Client: My target is an N-acetyltransferase domain-containing protein from Mesorhizobium: MGGSAATGYVLKRLRPTAQGFDRLKEESRQEGYWMLVRLADGWASGRNIFRKRGEVLFGAWHGDELVGVCGLNIDPYFDDRGQGRVRHLFVSAPHRRKGVGRMLVETVIDRARDYFAVLNTRAPKEAFGFYEGLGFKRMEGEEFVTHRVAFGTGG

My starting design is a 67-residue minibinder: NKEEEKKKIEEALKDFKKALEEMKKEGQITAEQEKEILAFLKPWIKKGPDALEIGIDFVYENAKGLK

Structure prediction before any mutation:
């Protein structure tokens, strides 16, 4: 557990109305990402407040600074509540490659294992290694999924 | 109830079309890709405002990968 180098980070539930979220949202947009804008809009409209069984939104803090976000929803692209999806993963640029993204997704995996049969994501090519290193398997021929973790049903 | 659903669809499309213009300015999509995105949304629009938002979420989540 390489925790001592990462001991400056705390993961906890996040509301996108929290202090520091708007700064992350703006940073993500400056990099051409839209997911935090959609997260905020879905929250404010009531369309997605992460309240369904198994759903959660996590933040990562470095001191008082919110530096990362990752959520878990019932997968909206399938009509199947047994499928979860990693949503809205973003880590602030100065805090990348320090294990924050891994910590966020590991926490989502740990929760998803208790609520879903599979956990889906659609990753850009440059993130394939990241998800595969976390135990996701690459999917072929799926419009909405590049990577999936299946949780075993002990036999 | 039909009028409220029509209004929700119109508002969602108005806001989304603003985002499409920004995506084009940023070079994330071309004018041809914009046409393809709007065509992709037609069956979602037909299903209603909740389904439309799901289709729109897919576009937003994959905007950097559309080129």
């Amino acid at each position: 557990m390489g925790g001592s180098a990462a001991t400056g980070y705390v993961l906890k539930r996040l509301r996108p109305t929290a202090q520091g979220f708007d700064r992350l949202k703006e940073e993500s947009r400056q990099e051409g990402y839209w997911m935090l804008v959609r997260l905020a809009d879905g929250w404010a409209s009531g369309r997605n407040i992460f309240r369904k069984r198994g759903e959660v939104l996590f933040g990562a803090w470095h001191g008082d600074e919110l530096v990362g976000v990752c959520g878990l929803n019932i997968d909206p692209y399938f009509d199947d509540r047994g499928q979860g999806r990693v949503r809205h993963l973003f880590v602030s640029a100065p805090h990348r490659r320090k294990g924050v993204g891994r910590m966020l997704v590991e926490t989502v995996i740990d929760r998803a294992r208790d609520y879903f049969a599979v956990l889906n994501t659609r990753a850009p090519k440059e993130a394939f290694g990241f998800y595969e290193g976390l135990g996701f398997k690459r999917m072929e021929g799926e419009e909405f999924v590049t990577h999936r973790v299946a949780f075993g049903t002990g036999g | 109830n039909k009028e409220e659903e029509k209004k929700k669809i119109e508002e969602a499309l108005k806001d989304f079309k603003k985002a499409l213009e920004e995506m084009k300015k940023e070079g994330q999509i071309t004018a041809e890709q914009e046409k393809e995105i709007l065509a992709f949304l037609k069956p979602w629009i037909k299903k209603g405002p909740d389904a439309l938002e799901i289709g729109i979420d897919f576009v937003y989540e994959n905007a950097k990968g559309l080129k």

Where do they meet?

Consultant: Binder helix 3 supplies most of the interface, facing the target's arginines R38, R47, R87 and R122 and its aromatic Y77 and F144. Binder helix 1 and the following loop lie against target R29 and W34. Every structure and outcome here reflects a computed picture of the interface, and none comes from an experiment.

Client: With that design as the template, what do E26→K, F40→L and D57→V do together? E26 forms a salt bridge with target R29, F40 grazes target E143, and D57 pairs with target R38.

Consultant: Predicted binding is greatly reduced, and the variant has no reliable placement. Removing acids that face arginines is a plausible cause, but no single replacement can be blamed.

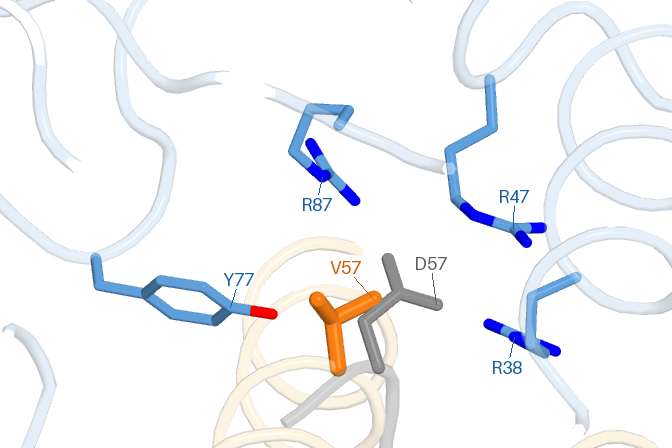
Binder D57→V, overlaid on the template's pose, with the old side chain gray, the new one orange, and target R38, R47, Y77 and R87 blue. Each close-up shows one of several predicted models, with close polar atoms joined by dashes; the description keeps to bonds found in a majority of the models.

Client: What about F58→I? F58 rests against target Y77, R122 and F144, and its backbone hydrogen-bonds to that tyrosine.

Consultant: Computed binding goes down sharply, leaving no dependable pose. The shorter, branched isoleucine probably cannot replace a flat ring among aromatic and arginine side chains.

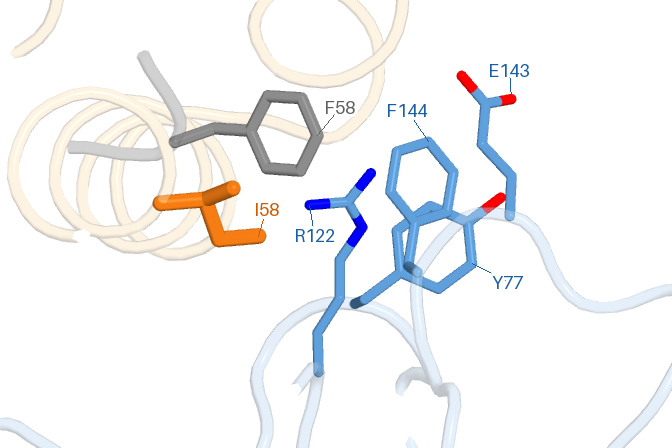
Binder F58→I with target Y77, R122, E143 and F144.

Client: And E61→N, further along helix 3? E61 hydrogen-bonds to target Y77 and forms a salt bridge with target R87.

Consultant: That is predicted to destabilize the complex severely, and no clear arrangement emerges. Asparagine is neutral and shorter, so it likely loses the attraction to target R87.

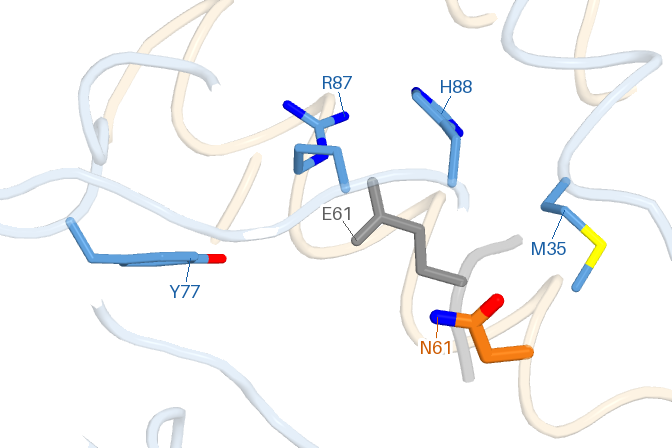
Binder E61→N with target M35, Y77, R87 and H88.

Client: In the same helix, I54 touches target P76 and Y77. How does I54→K fare?

Consultant: Predicted binding is improved, and this variant becomes the template. K54 touches only target P76. Binder I56 now meets target R38 and binder Y60 meets target V37, while binder E22 lets go of target R29 and W34. Lysine suits a helix better than beta-branched isoleucine, which may help helix 3 settle.

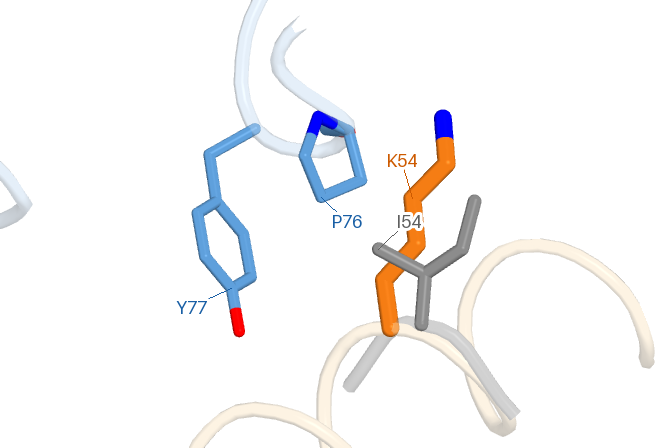
Binder I54→K with target P76 and Y77.

Client: What happens with F58→L? The ring still sits against target Y77, R122 and F144.

Consultant: Computed binding drops steeply, and the binder cannot be placed with confidence. Leucine is hydrophobic and comfortable in a helix, so the missing property is probably the ring's size or shape.

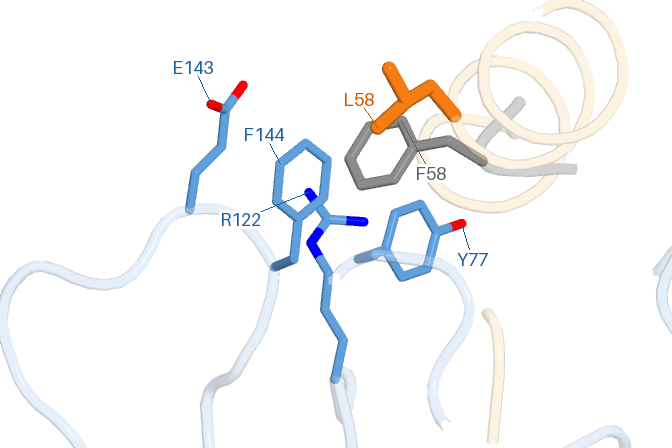
Binder F58→L with target Y77, R122, E143 and F144.

Client: In this template, loop residue Q28 hydrogen-bonds to target W34 and the backbone of target R29. What does Q28→N do?

Consultant: It is predicted to stabilize the complex, so it joins the template. N28 keeps the bond to target W34 and gives up the backbone bond. The contacts alone don't explain the gain, though a shorter amide may cost less to hold still.

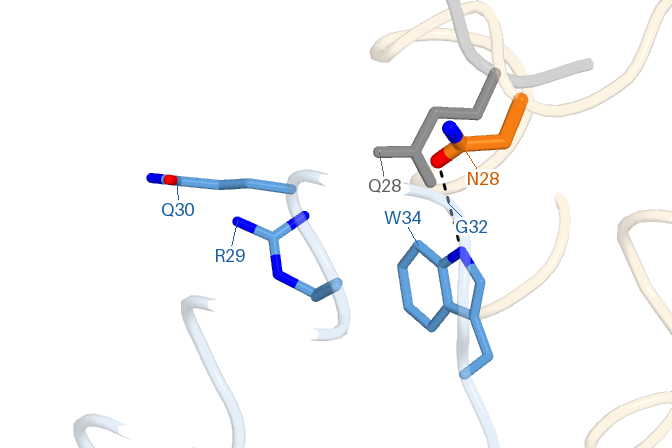
Binder Q28→N with target R29, Q30, G32 and W34.

Client: How about E53→Q in helix 3? E53 forms salt bridges with the target's R38 and R47, lies against the latter, and bonds to the former through its own backbone.

Consultant: Predicted binding is much reduced. Q53 makes no lasting target contact, binder N28 loses target W34, and binder I56 loses target R38. Glutamine is nearly the same size as glutamate, which suggests that the charge anchors this end of the helix.

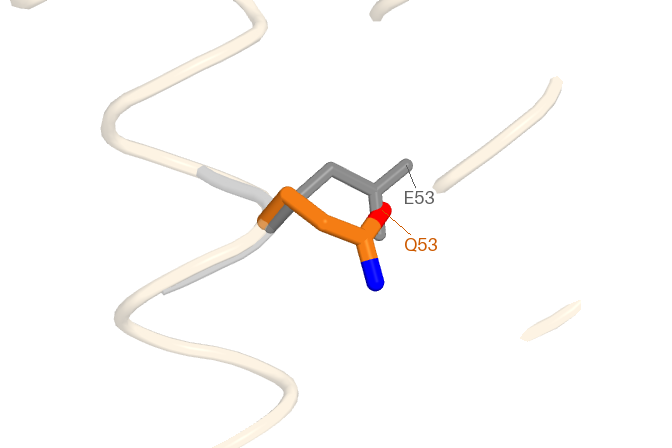
Binder E53→Q, with the template overlaid on the new pose and no target residue near enough to draw.

Client: Suppose D15→K in helix 1 and E32→A in helix 2 accompany F58→L. Neither acid has a steady partner, while F58 contacts target Y77, R122 and F144.

Consultant: Computed binding goes far down, with no trustworthy pose. F58→L did the same alone, so it may be explanation enough. The other replacements can't be judged from this variant.

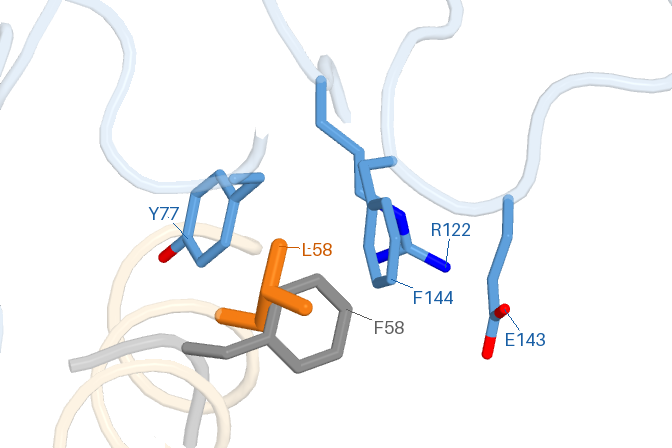
Binder F58→L, from the combined variant, with target Y77, R122, E143 and F144.

Client: What of E53→D, I56→R and A63→L, all in helix 3? E53 pairs with target R38 and R47, I56 leans on target R38, and A63 just brushes target W34.

Consultant: Together they are predicted to destabilize the complex greatly, and its geometry becomes uncertain. Aspartate may fall short, arginine may repel target R38, or leucine may crowd target W34. These possibilities can't be separated.

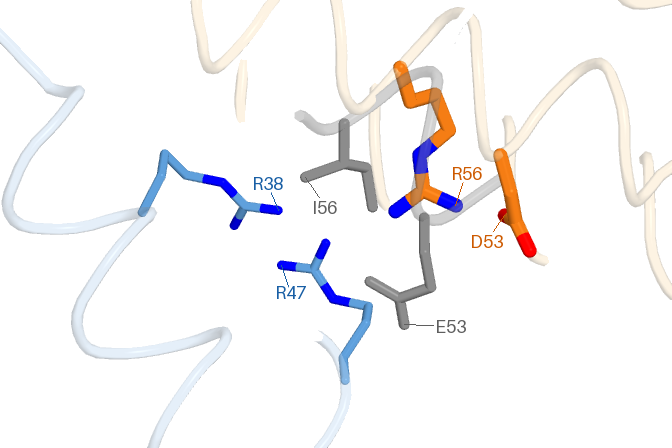
Binder E53→D and I56→R with target R38 and R47.

Client: And F58→L alone, on the template that carries N28? F58 has the same target neighbors, Y77, R122 and F144.

Consultant: Predicted binding is again heavily reduced, without a convincing placement. The loop replacement apparently cannot make up for the ring.

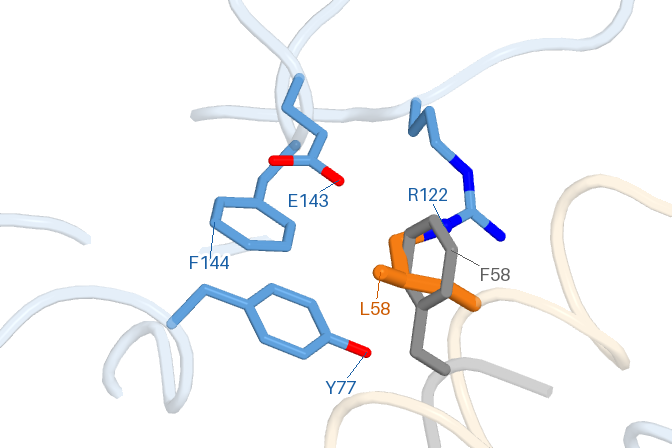
Binder F58→L beside target Y77, R122, E143 and F144.

Client: How does E61→N behave on this template? Here E61 touches target H88 as well as bonding to target Y77 and R87.

Consultant: Computed binding falls a long way. N61 keeps a hydrogen bond to target Y77 and touches target R38, but the salt bridge is gone. Binder E53 loses its bonds to target R38, binder N28 trades target W34 for G32, and binder D57 picks up target Y77. Hydrogen bonding seems a poor substitute for glutamate's charge and reach.

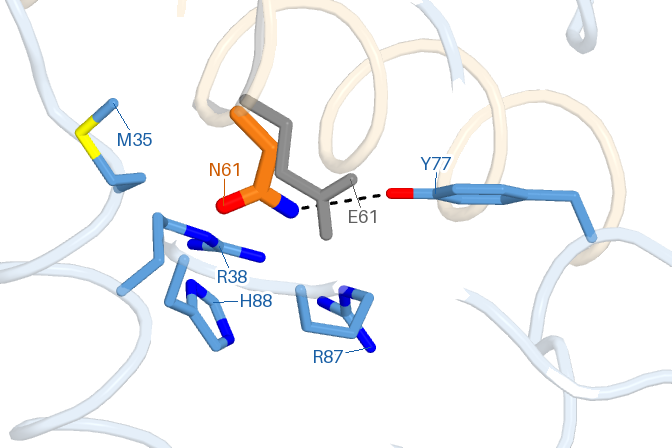
Binder E61→N with target M35, R38, Y77, R87 and H88.

Client: What about D15→K, E26→L and K54→L together? D15 has no regular target contact, E26 pairs with target R29, and K54 touches target P76.

Consultant: Computed binding goes up, and all three enter the template. K15 forms a salt bridge with target D41, L26 lies against target R29, and L54 stays on target P76. The new charge pair may help, as may a nonpolar side chain beside proline, but neither effect is isolated.

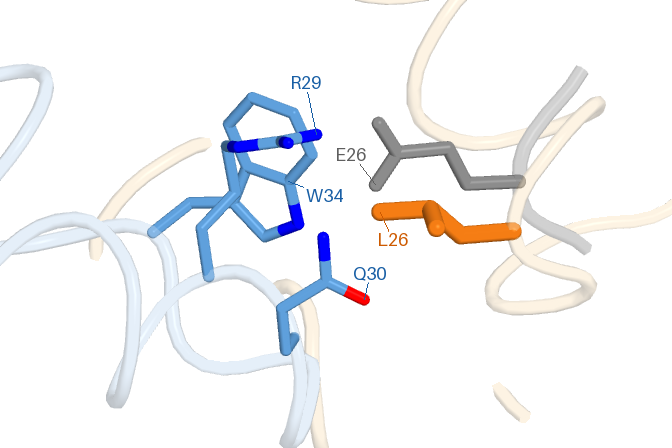
Binder E26→L with target R29, Q30 and W34.

Client: K67, at the binder's C-terminus, has no consistent target partner. What does K67→Q do?

Consultant: Predicted binding is strongly reduced. Q67 has no steady partner either, yet the pose shifts. Binder N28, Y60 and E61 lose links to target W34, V37 and Y77, respectively. Binder A19 gains target W34, and binder W44 and L54 gain target Y77. Nothing in the contacts at position 67 explains this.

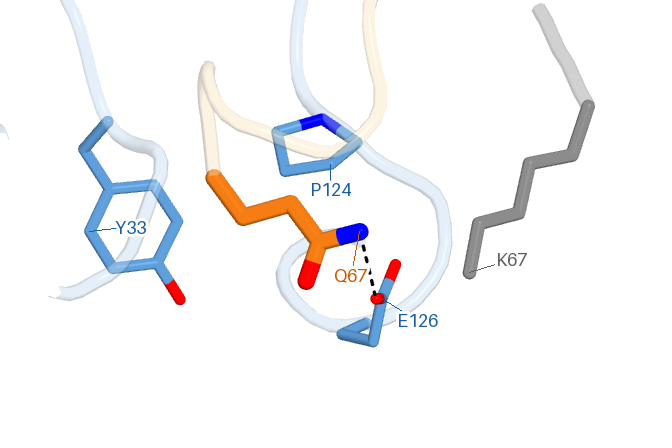
Binder K67→Q, with the template overlaid on the new pose, and target Y33, P124 and E126.

Client: And D57→R? In helix 3, D57 sits against target R38 and forms a salt bridge with it.

Consultant: This is predicted to destabilize the complex badly, and no credible pose remains. A bulky positive side chain is probably repelled by the target arginine that aspartate attracted.

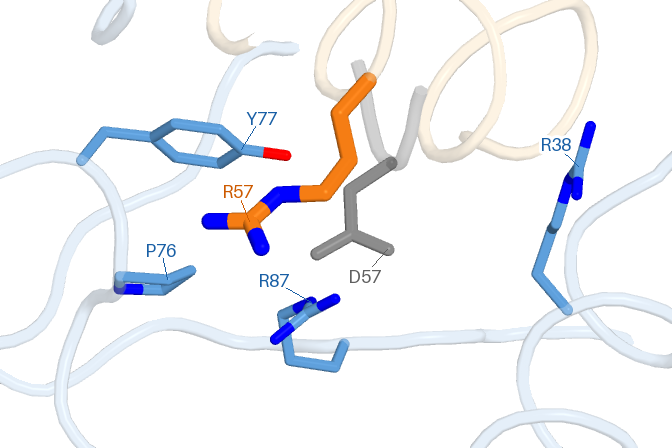
Binder D57→R with target R38, P76, Y77 and R87.

Client: In helix 1, L26 rests on target R29. What follows from L26→A?

Consultant: Predicted binding is essentially unchanged, and the template keeps leucine. A26 has no persistent target contact, so leucine's contact there likely contributes little.

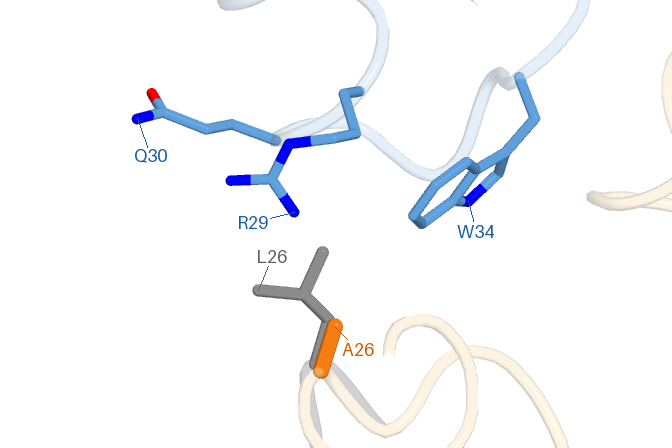
Binder L26→A with target R29, Q30 and W34.

Client: How do D57→S, Y60→M and K64→E fare in helix 3? D57 pairs with target R38, and Y60 covers target W34, V37 and R38. K64 touches target G32 and Y33 and bonds to the backbone of target E31.

Consultant: Computed binding goes down by a wide margin, and the pose moves. S57 hydrogen-bonds to target R38, M60 keeps target W34 and R38, and E64 keeps only target Y33. Binder N28, E61 and N62 lose hydrogen bonds, though binder L54 gains one to target Y77 and binder E61 touches target R38. The lost acid, lost ring and reversed charge could each contribute.

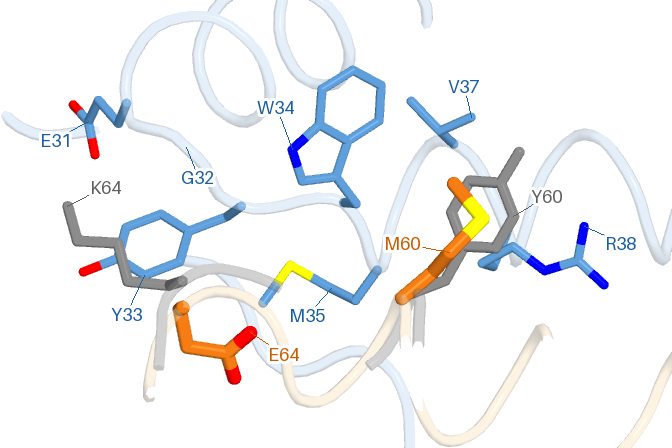
Binder K64→E and Y60→M with target E31, G32, Y33, W34, M35, V37 and R38.

Client: Which design comes out best overall?

Consultant: The template carrying D15→K, E26→L, Q28→N and I54→L, the last by way of lysine. Its predicted binding is greatly improved over the start, and its interface is modelled with confidence. Its sequence is: NKEEEKKKIEEALKKFKKALEEMKKLGNITAEQEKEILAFLKPWIKKGPDALELGIDFVYENAKGLK

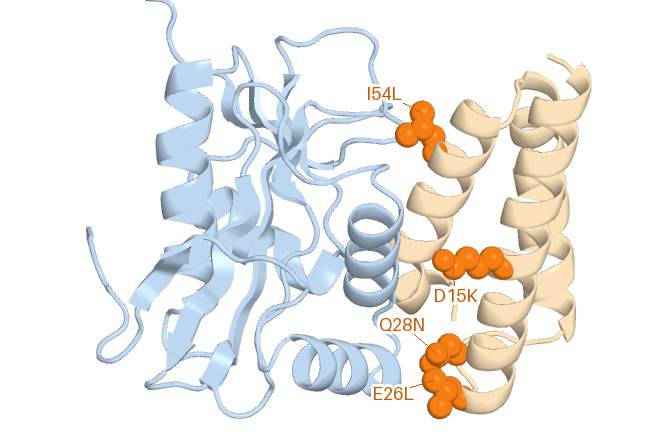
The whole final complex, with the target pale blue, the binder pale orange, and side chains that differ from the start as orange spheres.

Client: So what does this target want from a binder?

Consultant: The predictions favor an acidic face on binder helix 3, with E53 toward target R38 and R47, D57 toward target R38, and E61 toward target R87. They also favor an aromatic ring at binder position 58, against target Y77, R122 and F144.

Around that core, they prefer the short amide of binder N28 beside target W34. The best design also sets binder K15 against target D41 and binder L54 against target P76, though their separate worth is unknown. Binder Y60 and K64 cover the region around target W34, but are only replaced as part of a group. Binder position 26 accepts leucine or alanine.

The predictions argue against neutral amides at binder positions 53 and 61, a positive charge at 57, and leucine or isoleucine at 58. They also disfavor binder K67→Q, a reminder that a residue without a steady contact is not automatically free to change.